Mutating a minibinder against a Paraburkholderia chaperone

The target is a type III secretion system chaperone from Paraburkholderia, or possibly one domain of it.

Target sequence: MTDLLKACPGLALWLERRQLWRSMWQPENELELQIAARSSLHVRLGAQRVVVRSPLAPLPQNVTSRSQLLREALTRAGALLGETSGGLAVDPARQQLWWQDTWALNASEPEVDAALAAFLDTAQTLGDVLPR

Starting minibinder: MSEEDKEIDRRLREGVKSGKVSIIELAKQLLGEIQEMPKSQRRKSLAYLAELLAELAKSSDELERIAILFGRFIAEKDGKDAFFS

In silico complex, binder last:
Amino acid sequence: MTDLLKACPGLALWLERRQLWRSMWQPENELELQIAARSSLHVRLGAQRVVVRSPLAPLPQNVTSRSQLLREALTRAGALLGETSGGLAVDPARQQLWWQDTWALNASEPEVDAALAAFLDTAQTLGDVLPR
Amino acid sequence: MSEEDKEIDRRLREGVKSGKVSIIELAKQLLGEIQEMPKSQRRKSLAYLAELLAELAKSSDELERIAILFGRFIAEKDGKDAFFS
């Protein structure tokens, strides 16, 4: 999906500078990157916006554990909504809790760099404090 | 606490107590009203609503549906859907 990433030159340059450019196994419009030992970044190109997600925690099957995780995540994500552009997301198909953010397709490389740095820092902090 | 946040608090707590509409339906109504607020207020009121819903939801199903609803709302930034499948 090299053509879709050309619609986002700032993101493309950001990836190139970090030698993270590999998309051969991506479903259409989706890219998965391993950023650090336990951190991954999922990038999708929407019609008008780049959407990024980083995994926070799997959703437990146990009802009590699931309620505990979701309540804690909503409380912590709620506290952050006034301070960040990101938000909590749930993927029922993958049974996964995500941290998610978006920005304009035409964001410049410096804008992407700043947004991803803040995004990944928040995702790591939330992931570290949520129950497993 | 703003007057808008106080009204959100009152309506949500009274609505959940009455049981006439589900907490999910209340959340949808309040999110719709937050979207009509000035931009400077939206994120603050959204943060308050999220905390209240986390307090008041009673089941994992309700919590999961609330989180899905908020994820869709946040992904739009100004009301458009962008969603990982």

All structures and binding effects here are computed, not measured, and may be mistaken.

Round 1 begins with the starting design as the running best. The binder's Ala47, in its third helix, grazes the target's Gly78, Leu81 and Gly82. Rate Ala47Asp: helps, hurts, or neutral?

Prediction: It hurts badly, and no reliable bound structure emerges. A charge pressed against glycines and a leucine would probably shed water without finding a partner.

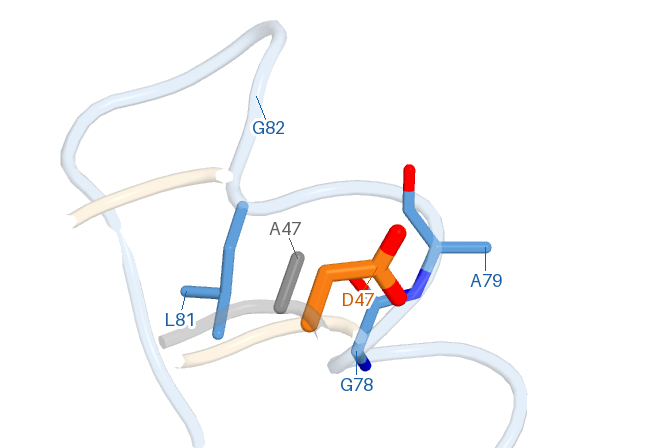
Ala47Asp near the target's Gly78, Leu81 and Gly82, with the old side chain gray, the new one orange and target residues blue. These views use one predicted model apiece and draw its polar contacts as dashes; some don't hold up in repeat predictions, and the text doesn't count them.

Round 2 moves along that helix to Glu55, which only brushes the target's Arg71. Is Glu55Arg harmful or helpful?

Prediction: Neither, apparently, so the glutamate stays. The new arginine makes the same faint contact, suggesting that charge matters little here.

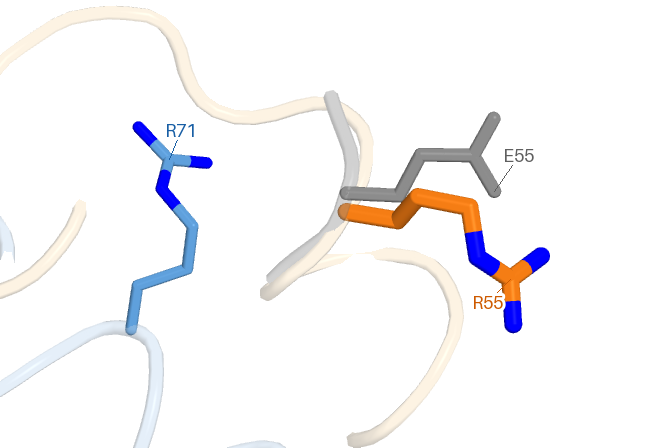
Glu55Arg beside the target's Arg71.

Round 3 combines Leu63Thr, Ile68Leu and Phe83Asp. In the binder's fourth helix, Leu63 rests against the target's Ser67, Leu70, Arg71 and Leu74, and Ile68 against its Val90. Phe83, in a binder loop, skims the target's Arg44 and Arg53. Can this variant out-bind the running best?

Prediction: No, it falls short. Thr63 loses the target's Ser67 and Leu74, Leu68 keeps its Val90, and Asp83 makes a backbone hydrogen bond with its Arg44. Thinner packing at 63 is a plausible cause, but the mutations cannot be separated.

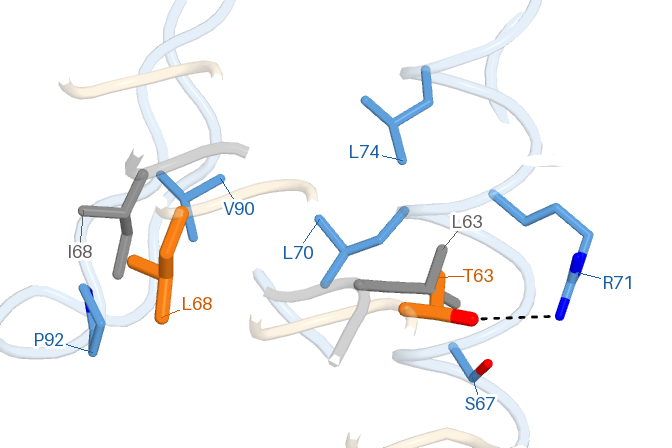
Leu63Thr and Ile68Leu with the target's Ser67, Leu70, Arg71, Leu74 and Val90.

Round 4 turns to Glu64, in the fourth helix, which forms a salt bridge with the target's Arg66 and leans on its Val90. Could you tell me whether Glu64Arg weakens or strengthens the binder's grip?

Prediction: It weakens it severely, leaving no trustworthy complex. The likely reason is that an attractive pair becomes two positive charges facing each other.

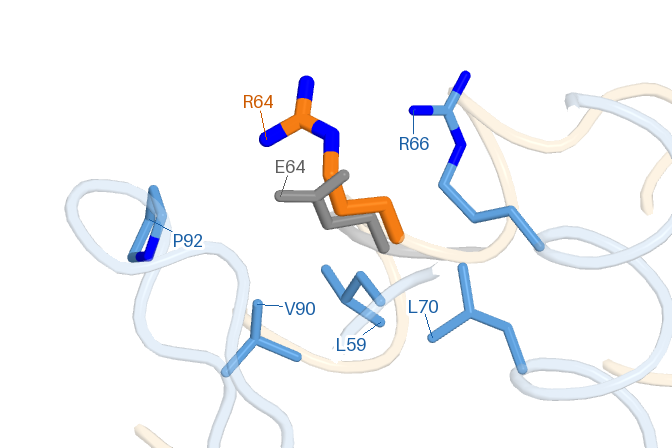
Glu64Arg near the target's Arg66 and Val90.

In round 5, the binder's Leu46 lies against the target's Leu81, Ala47 sits close to its Gly78, Leu81 and Gly82, and Glu64 pairs with its Arg66. Is binding gained or reduced with Leu46Ala, Ala47His and Glu64Thr together?

Prediction: Greatly reduced, with no dependable placement of the binder. Lost hydrophobic packing, a bulky ring in a tight spot and the missing salt bridge could each contribute.

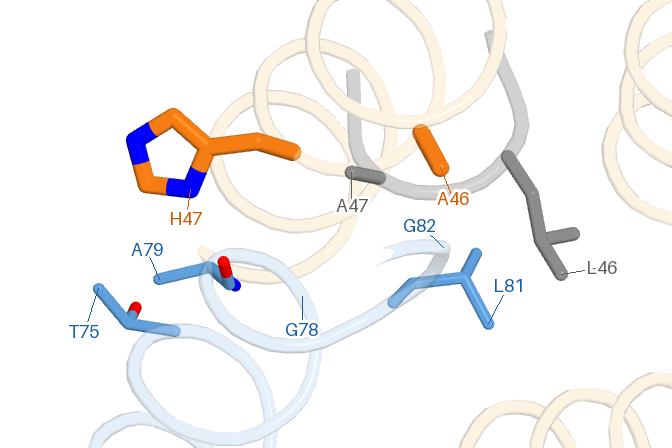
Leu46Ala and Ala47His near the target's Gly78, Leu81 and Gly82.

Round 6 involves Arg43, in the third helix, which lies along the target's Leu81 and Ser85 and hydrogen-bonds to the backbone of its Thr84 and Ser85. The binder's Glu64 holds the salt bridge, and its Phe83 is near the target's Arg44 and Arg53. Determine whether binding rises after Arg43Ser, Glu64Trp and Phe83Asp.

Prediction: No, it falls steeply, and the bound arrangement is again uncertain. Two polar anchors vanish at once, so no single mutation can take the blame.

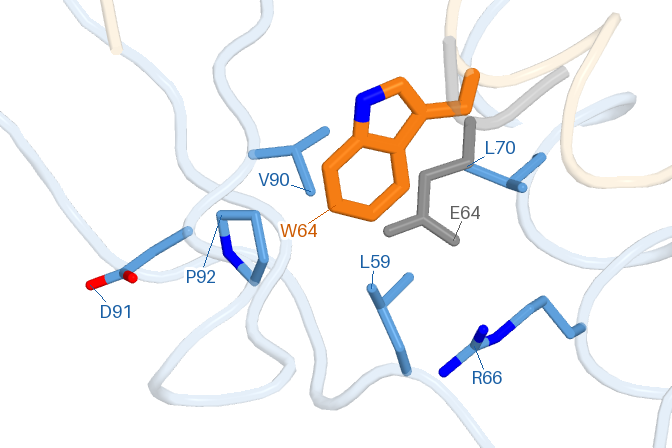
Glu64Trp near the target's Arg66, Leu70 and Val90.

Round 7 takes the binder's Ile68 alone, nestled against the target's Val90. Rate Ile68Tyr: helps, hurts, or neutral?

Prediction: It hurts. Tyrosine hardly reaches that valine, and the binder's Arg43 loses its hydrogen bond to the target's Ser85. A new bond from the binder's Asp81 to the target's Gln48 backbone does not compensate. The ring probably fits less snugly than a compact, branched side chain.

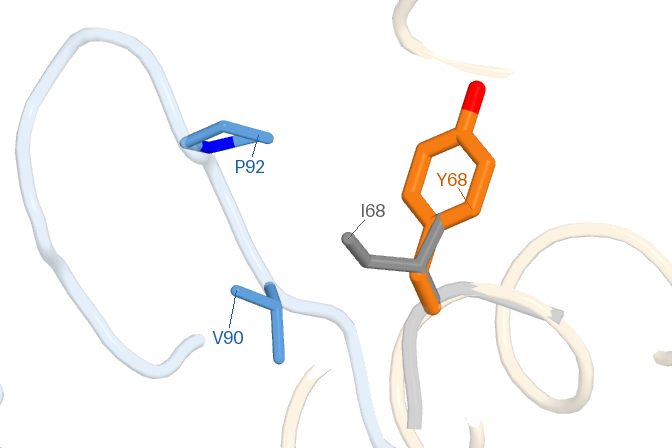
Ile68Tyr beside the target's Val90 and Pro92.

Round 8 revisits the binder's Glu64, partner of the target's Arg66. Is Glu64Asp harmful or helpful?

Prediction: Very harmful, apparently, with no credible bound structure. Aspartate keeps the charge but is one carbon shorter, which suggests that the salt bridge depends on reach too.

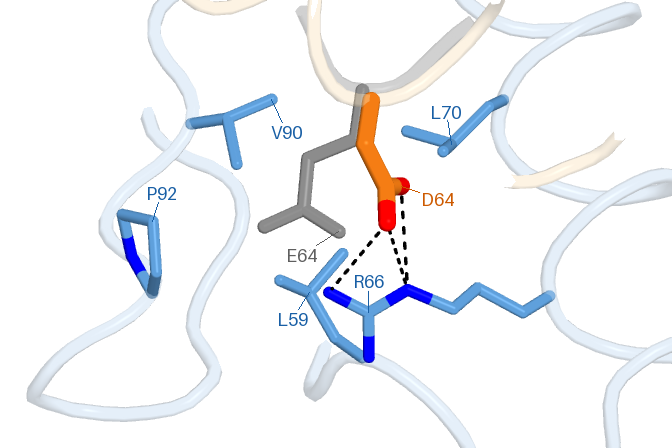
Glu64Asp near the target's Arg66 and Val90.

Round 9 returns to the binder's Ala47, in light contact with the target's Gly78, Leu81 and Gly82. Can the Ala47Ser variant out-bind the running best?

Prediction: Yes, it can, and it becomes the new running best. Ser47 hydrogen-bonds to the backbone of the target's Gly78 and settles against its Leu81, while the binder's Glu51 gains contact with the target's Ala79. Glycine leaves backbone exposed, and a small, neutral hydroxyl can apparently use it where aspartate cannot.

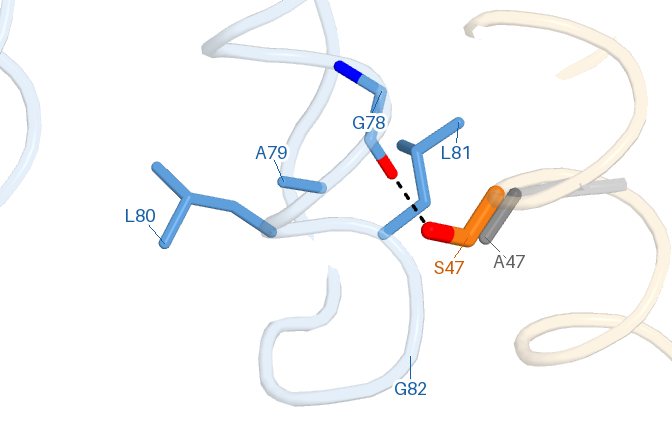
Ala47Ser with the target's Gly78, Ala79 and Leu81.

In round 10, the binder's Glu64 is still bridged to the target's Arg66. Would you say Glu64Lys weakens or strengthens the grip?

Prediction: It weakens it sharply. Lysine merely skims the target's Leu70 and Val90. The binder's Ser60 picks up a hydrogen bond to the target's Arg66, but the salt bridge is gone, and the binder's Arg43 loses the target's Leu81 and Gly86. Like the other replacements here, lysine lacks glutamate's combination of negative charge and length, the likely common cause.

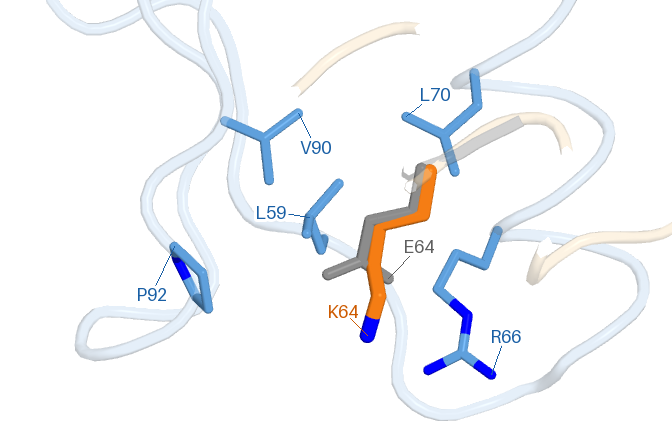
Glu64Lys near the target's Arg66, Leu70 and Val90.

Round 11 brings Glu51Arg, Ala54Thr and Lys80Ser. In the third helix, Glu51 touches the target's Gly78 and Ala79, hydrogen-bonding to the latter's backbone. Ala54 meets the target's Leu74 and makes a backbone hydrogen bond with its Arg71. Lys80, in a binder loop, has no lasting contact. Is binding gained or reduced?

Prediction: Gained, and all three carry forward. Thr54 keeps alanine's contacts and adds packing against the target's Arg71, Ser80 brushes its Gly46 and Ala47, and Arg51 finds no stable partner. With contacts both won and lost, the source of the gain is unclear.

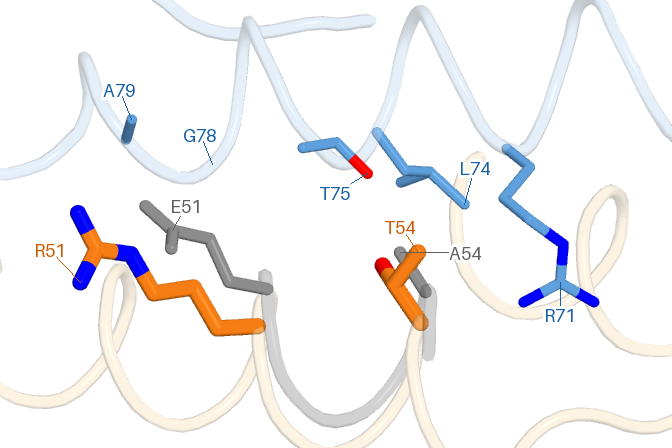
Glu51Arg and Ala54Thr with the target's Arg71, Leu74, Gly78 and Ala79.

Round 12 concerns Ala50, in the third helix, just within reach of the target's Gly78 and Leu81. Determine whether binding rises after Ala50Gln.

Prediction: Yes, it rises, and Gln50 joins the running best. It hydrogen-bonds to the backbone of the target's Leu74 and lies across its Leu74, Gly78 and Leu81. The binder's Arg51 now meets the target's Gly78, though its Phe70 leaves the target's Leu81. Glutamine seems to fill spare room, with its stem against the leucines and its amide satisfied by backbone.

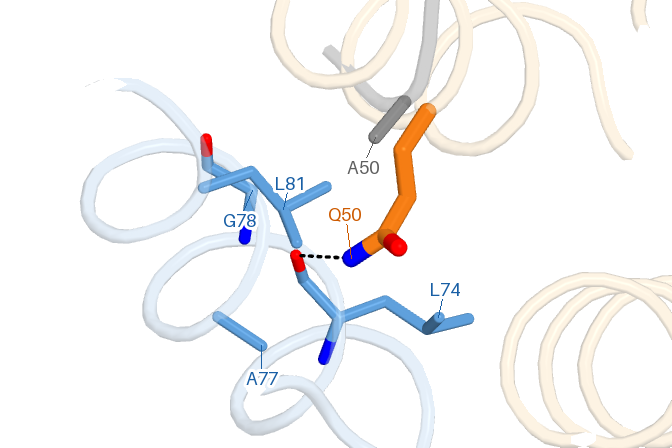
Ala50Gln with the target's Leu74, Gly78 and Leu81.

Round 13 moves to Asp78, a binder loop residue in faint contact with the target's Arg49. Rate Asp78Trp: helps, hurts, or neutral?

Prediction: It hurts. Tryptophan lands on the target's Leu81 and Ser85, while the binder's Arg43 shifts toward the target's Gly82 and loses its backbone hydrogen bonds to Ser85 and Gly86. The added packing seems a poor trade for those bonds.

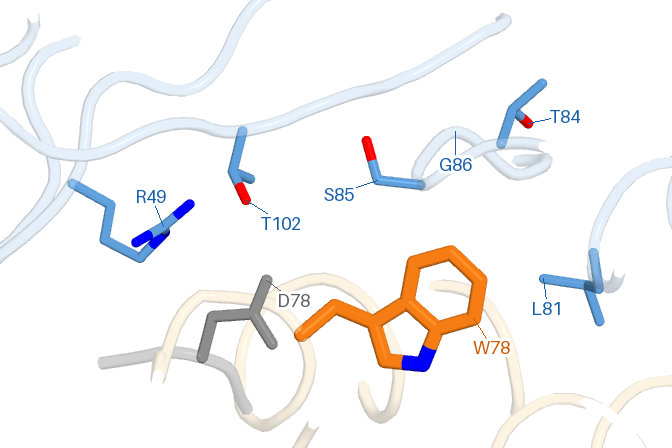
Asp78Trp with the target's Arg49, Leu81, Ser85 and Gly86.

In round 14, the binder's Arg43 rests on the target's Leu81 and Ser85 and bonds to the backbone of its Thr84, Ser85 and Gly86. Is Arg43His harmful or helpful?

Prediction: Harmful, apparently. Histidine still touches the target's Ser85 and bonds to the backbone of its Leu81, but the original hydrogen bonds disappear. It probably lacks the length and spread of donors that let arginine grip this loop.

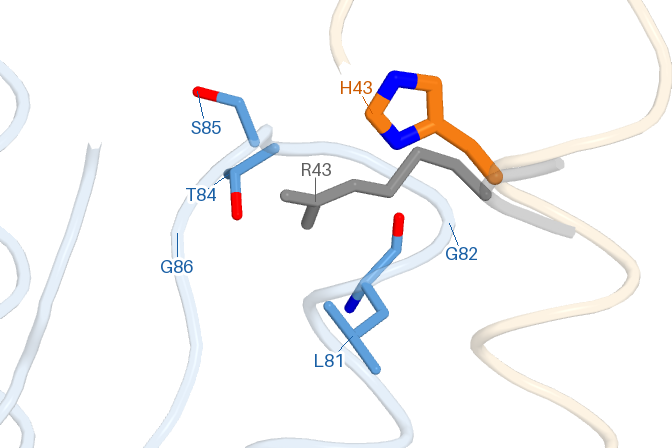
Arg43His with the target's Leu81, Thr84, Ser85 and Gly86.

Round 15 reverts the binder's Thr54, which sits against the target's Arg71 and Leu74 and shares a backbone hydrogen bond with that arginine. Can the Thr54Ala variant out-bind the running best?

Prediction: No, it ties, and threonine stays. Alanine gives up packing on the target's Arg71 but keeps the other contacts, while the binder's Arg51 gains the target's Thr75 and Ala79. Threonine looks dispensable in this design, which casts doubt on its share of the round 11 gain.

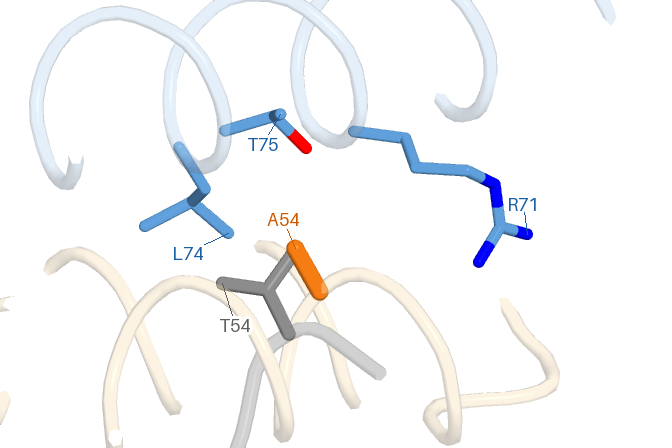
Thr54Ala with the target's Arg71, Leu74 and Thr75.

Round 16 goes back to the binder's Asp78, at the fringe of the target's Arg49. Could you advise whether Asp78Asn weakens or strengthens the grip?

Prediction: It weakens it. Asparagine keeps that faint contact, yet the binder's Arg43 loses the same hydrogen bonds as with tryptophan. Since bulky and similarly sized replacements both do this, the negative charge may help hold Arg43 in position.

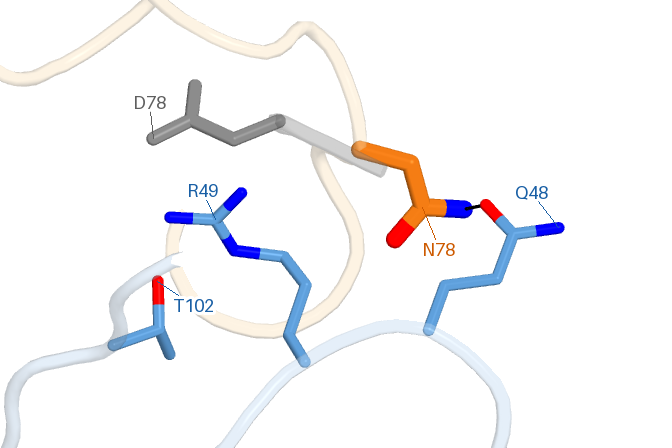
Asp78Asn near the target's Gln48 and Arg49.

Round 17 visits Glu4, in the binder's first helix, which has no sustained contact with the target. Is binding gained or reduced with Glu4Ala?

Prediction: Neither; it's essentially unchanged, and the mutation is not kept. Alanine is also clear of the interface, which probably explains the tie.

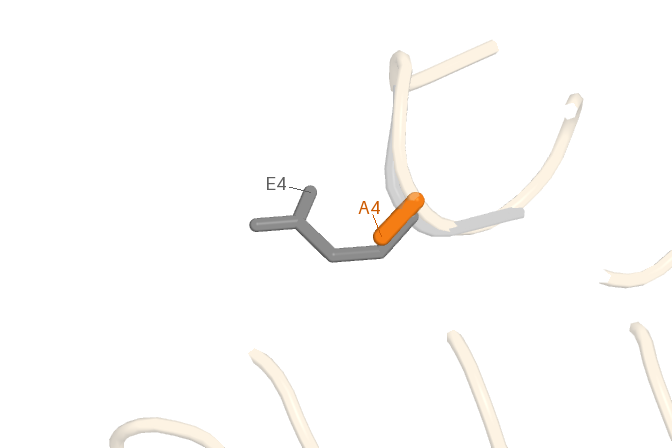
Glu4Ala, with no target residue close enough to draw.

Round 18 stays in that helix with Ile8, which likewise has no regular partner on the target. Determine whether binding rises after Ile8Met.

Prediction: No, it stays flat, and isoleucine remains. Methionine adds no contact, and the binder seems to tolerate this hydrophobic exchange.

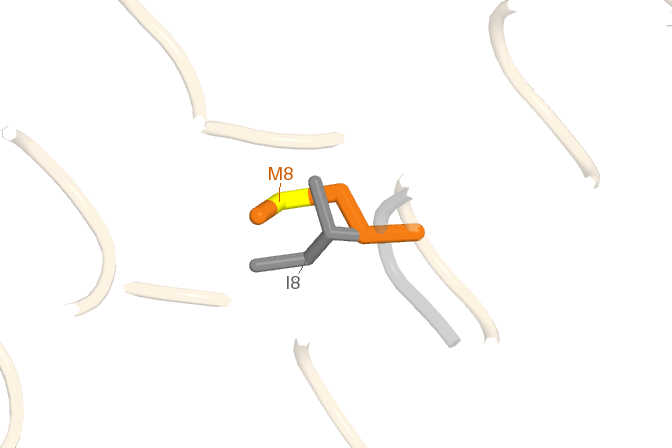
Ile8Met, with no target residue near enough to show.

Round 19 looks at Ala75, in the fourth helix, which sits against Val51 on a target strand. Rate Ala75Gln: helps, hurts, or neutral?

Prediction: Neutral, so alanine stays. Glutamine keeps that contact and adds a hydrogen bond to the target's Arg53, perhaps one too exposed to water to count for much.

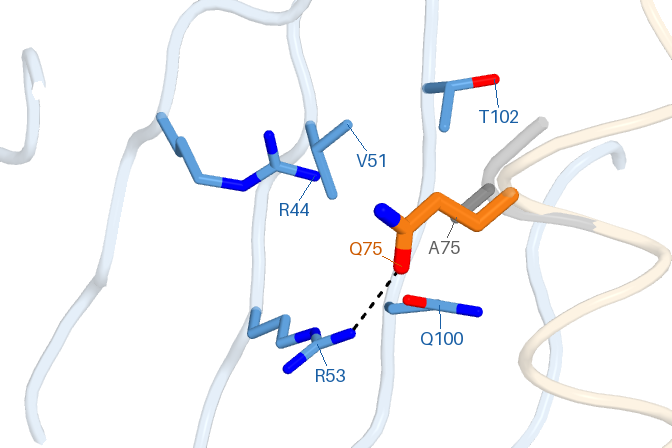
Ala75Gln with the target's Val51 and Arg53.

The overall best is the round 12 design, carrying Ala47Ser, Ala50Gln, Glu51Arg, Ala54Thr and Lys80Ser. It is predicted to bind far better than the start, with a confidently modelled interface.

Final sequence: MSEEDKEIDRRLREGVKSGKVSIIELAKQLLGEIQEMPKSQRRKSLSYLQRLLTELAKSSDELERIAILFGRFIAEKDGSDAFFS

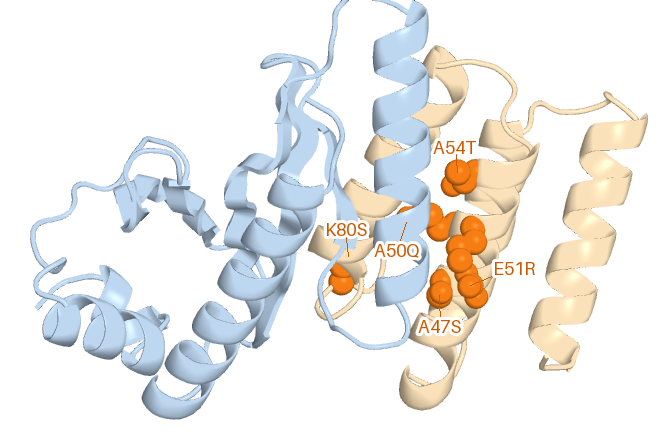
The final complex, with the target pale blue, the binder pale orange and the side chains that differ from the start as orange spheres.

For this target, the predictions favor two polar anchors on the binder. Glutamate at 64 supplies the charge and reach to meet the target's Arg66, and every variant lacking it fares far worse. Arginine at 43 grips the target's backbone from Thr84 to Gly86, apparently supported by the binder's Asp78.

Between those anchors, the predictions favor neutral hydrogen-bond donors facing the target's helical backbone: a small serine at binder position 47 for the target's Gly78, and a longer glutamine at 50 for its Leu74. They also favor keeping aliphatic packing, with the binder's Ile68 on the target's Val90 and probably its Leu63 on the target's Leu70 and Leu74, though Leu63 is only tested alongside other mutations. The substitutions at binder positions 4, 8, 55 and 75 make little predicted difference, and alanine or threonine serves at 54.

The changes to avoid, by these predictions, are reversing or shortening the charge at binder position 64, placing an acid at 47, putting tyrosine at 68, and replacing Arg43 or Asp78, even when the newcomer makes contacts of its own.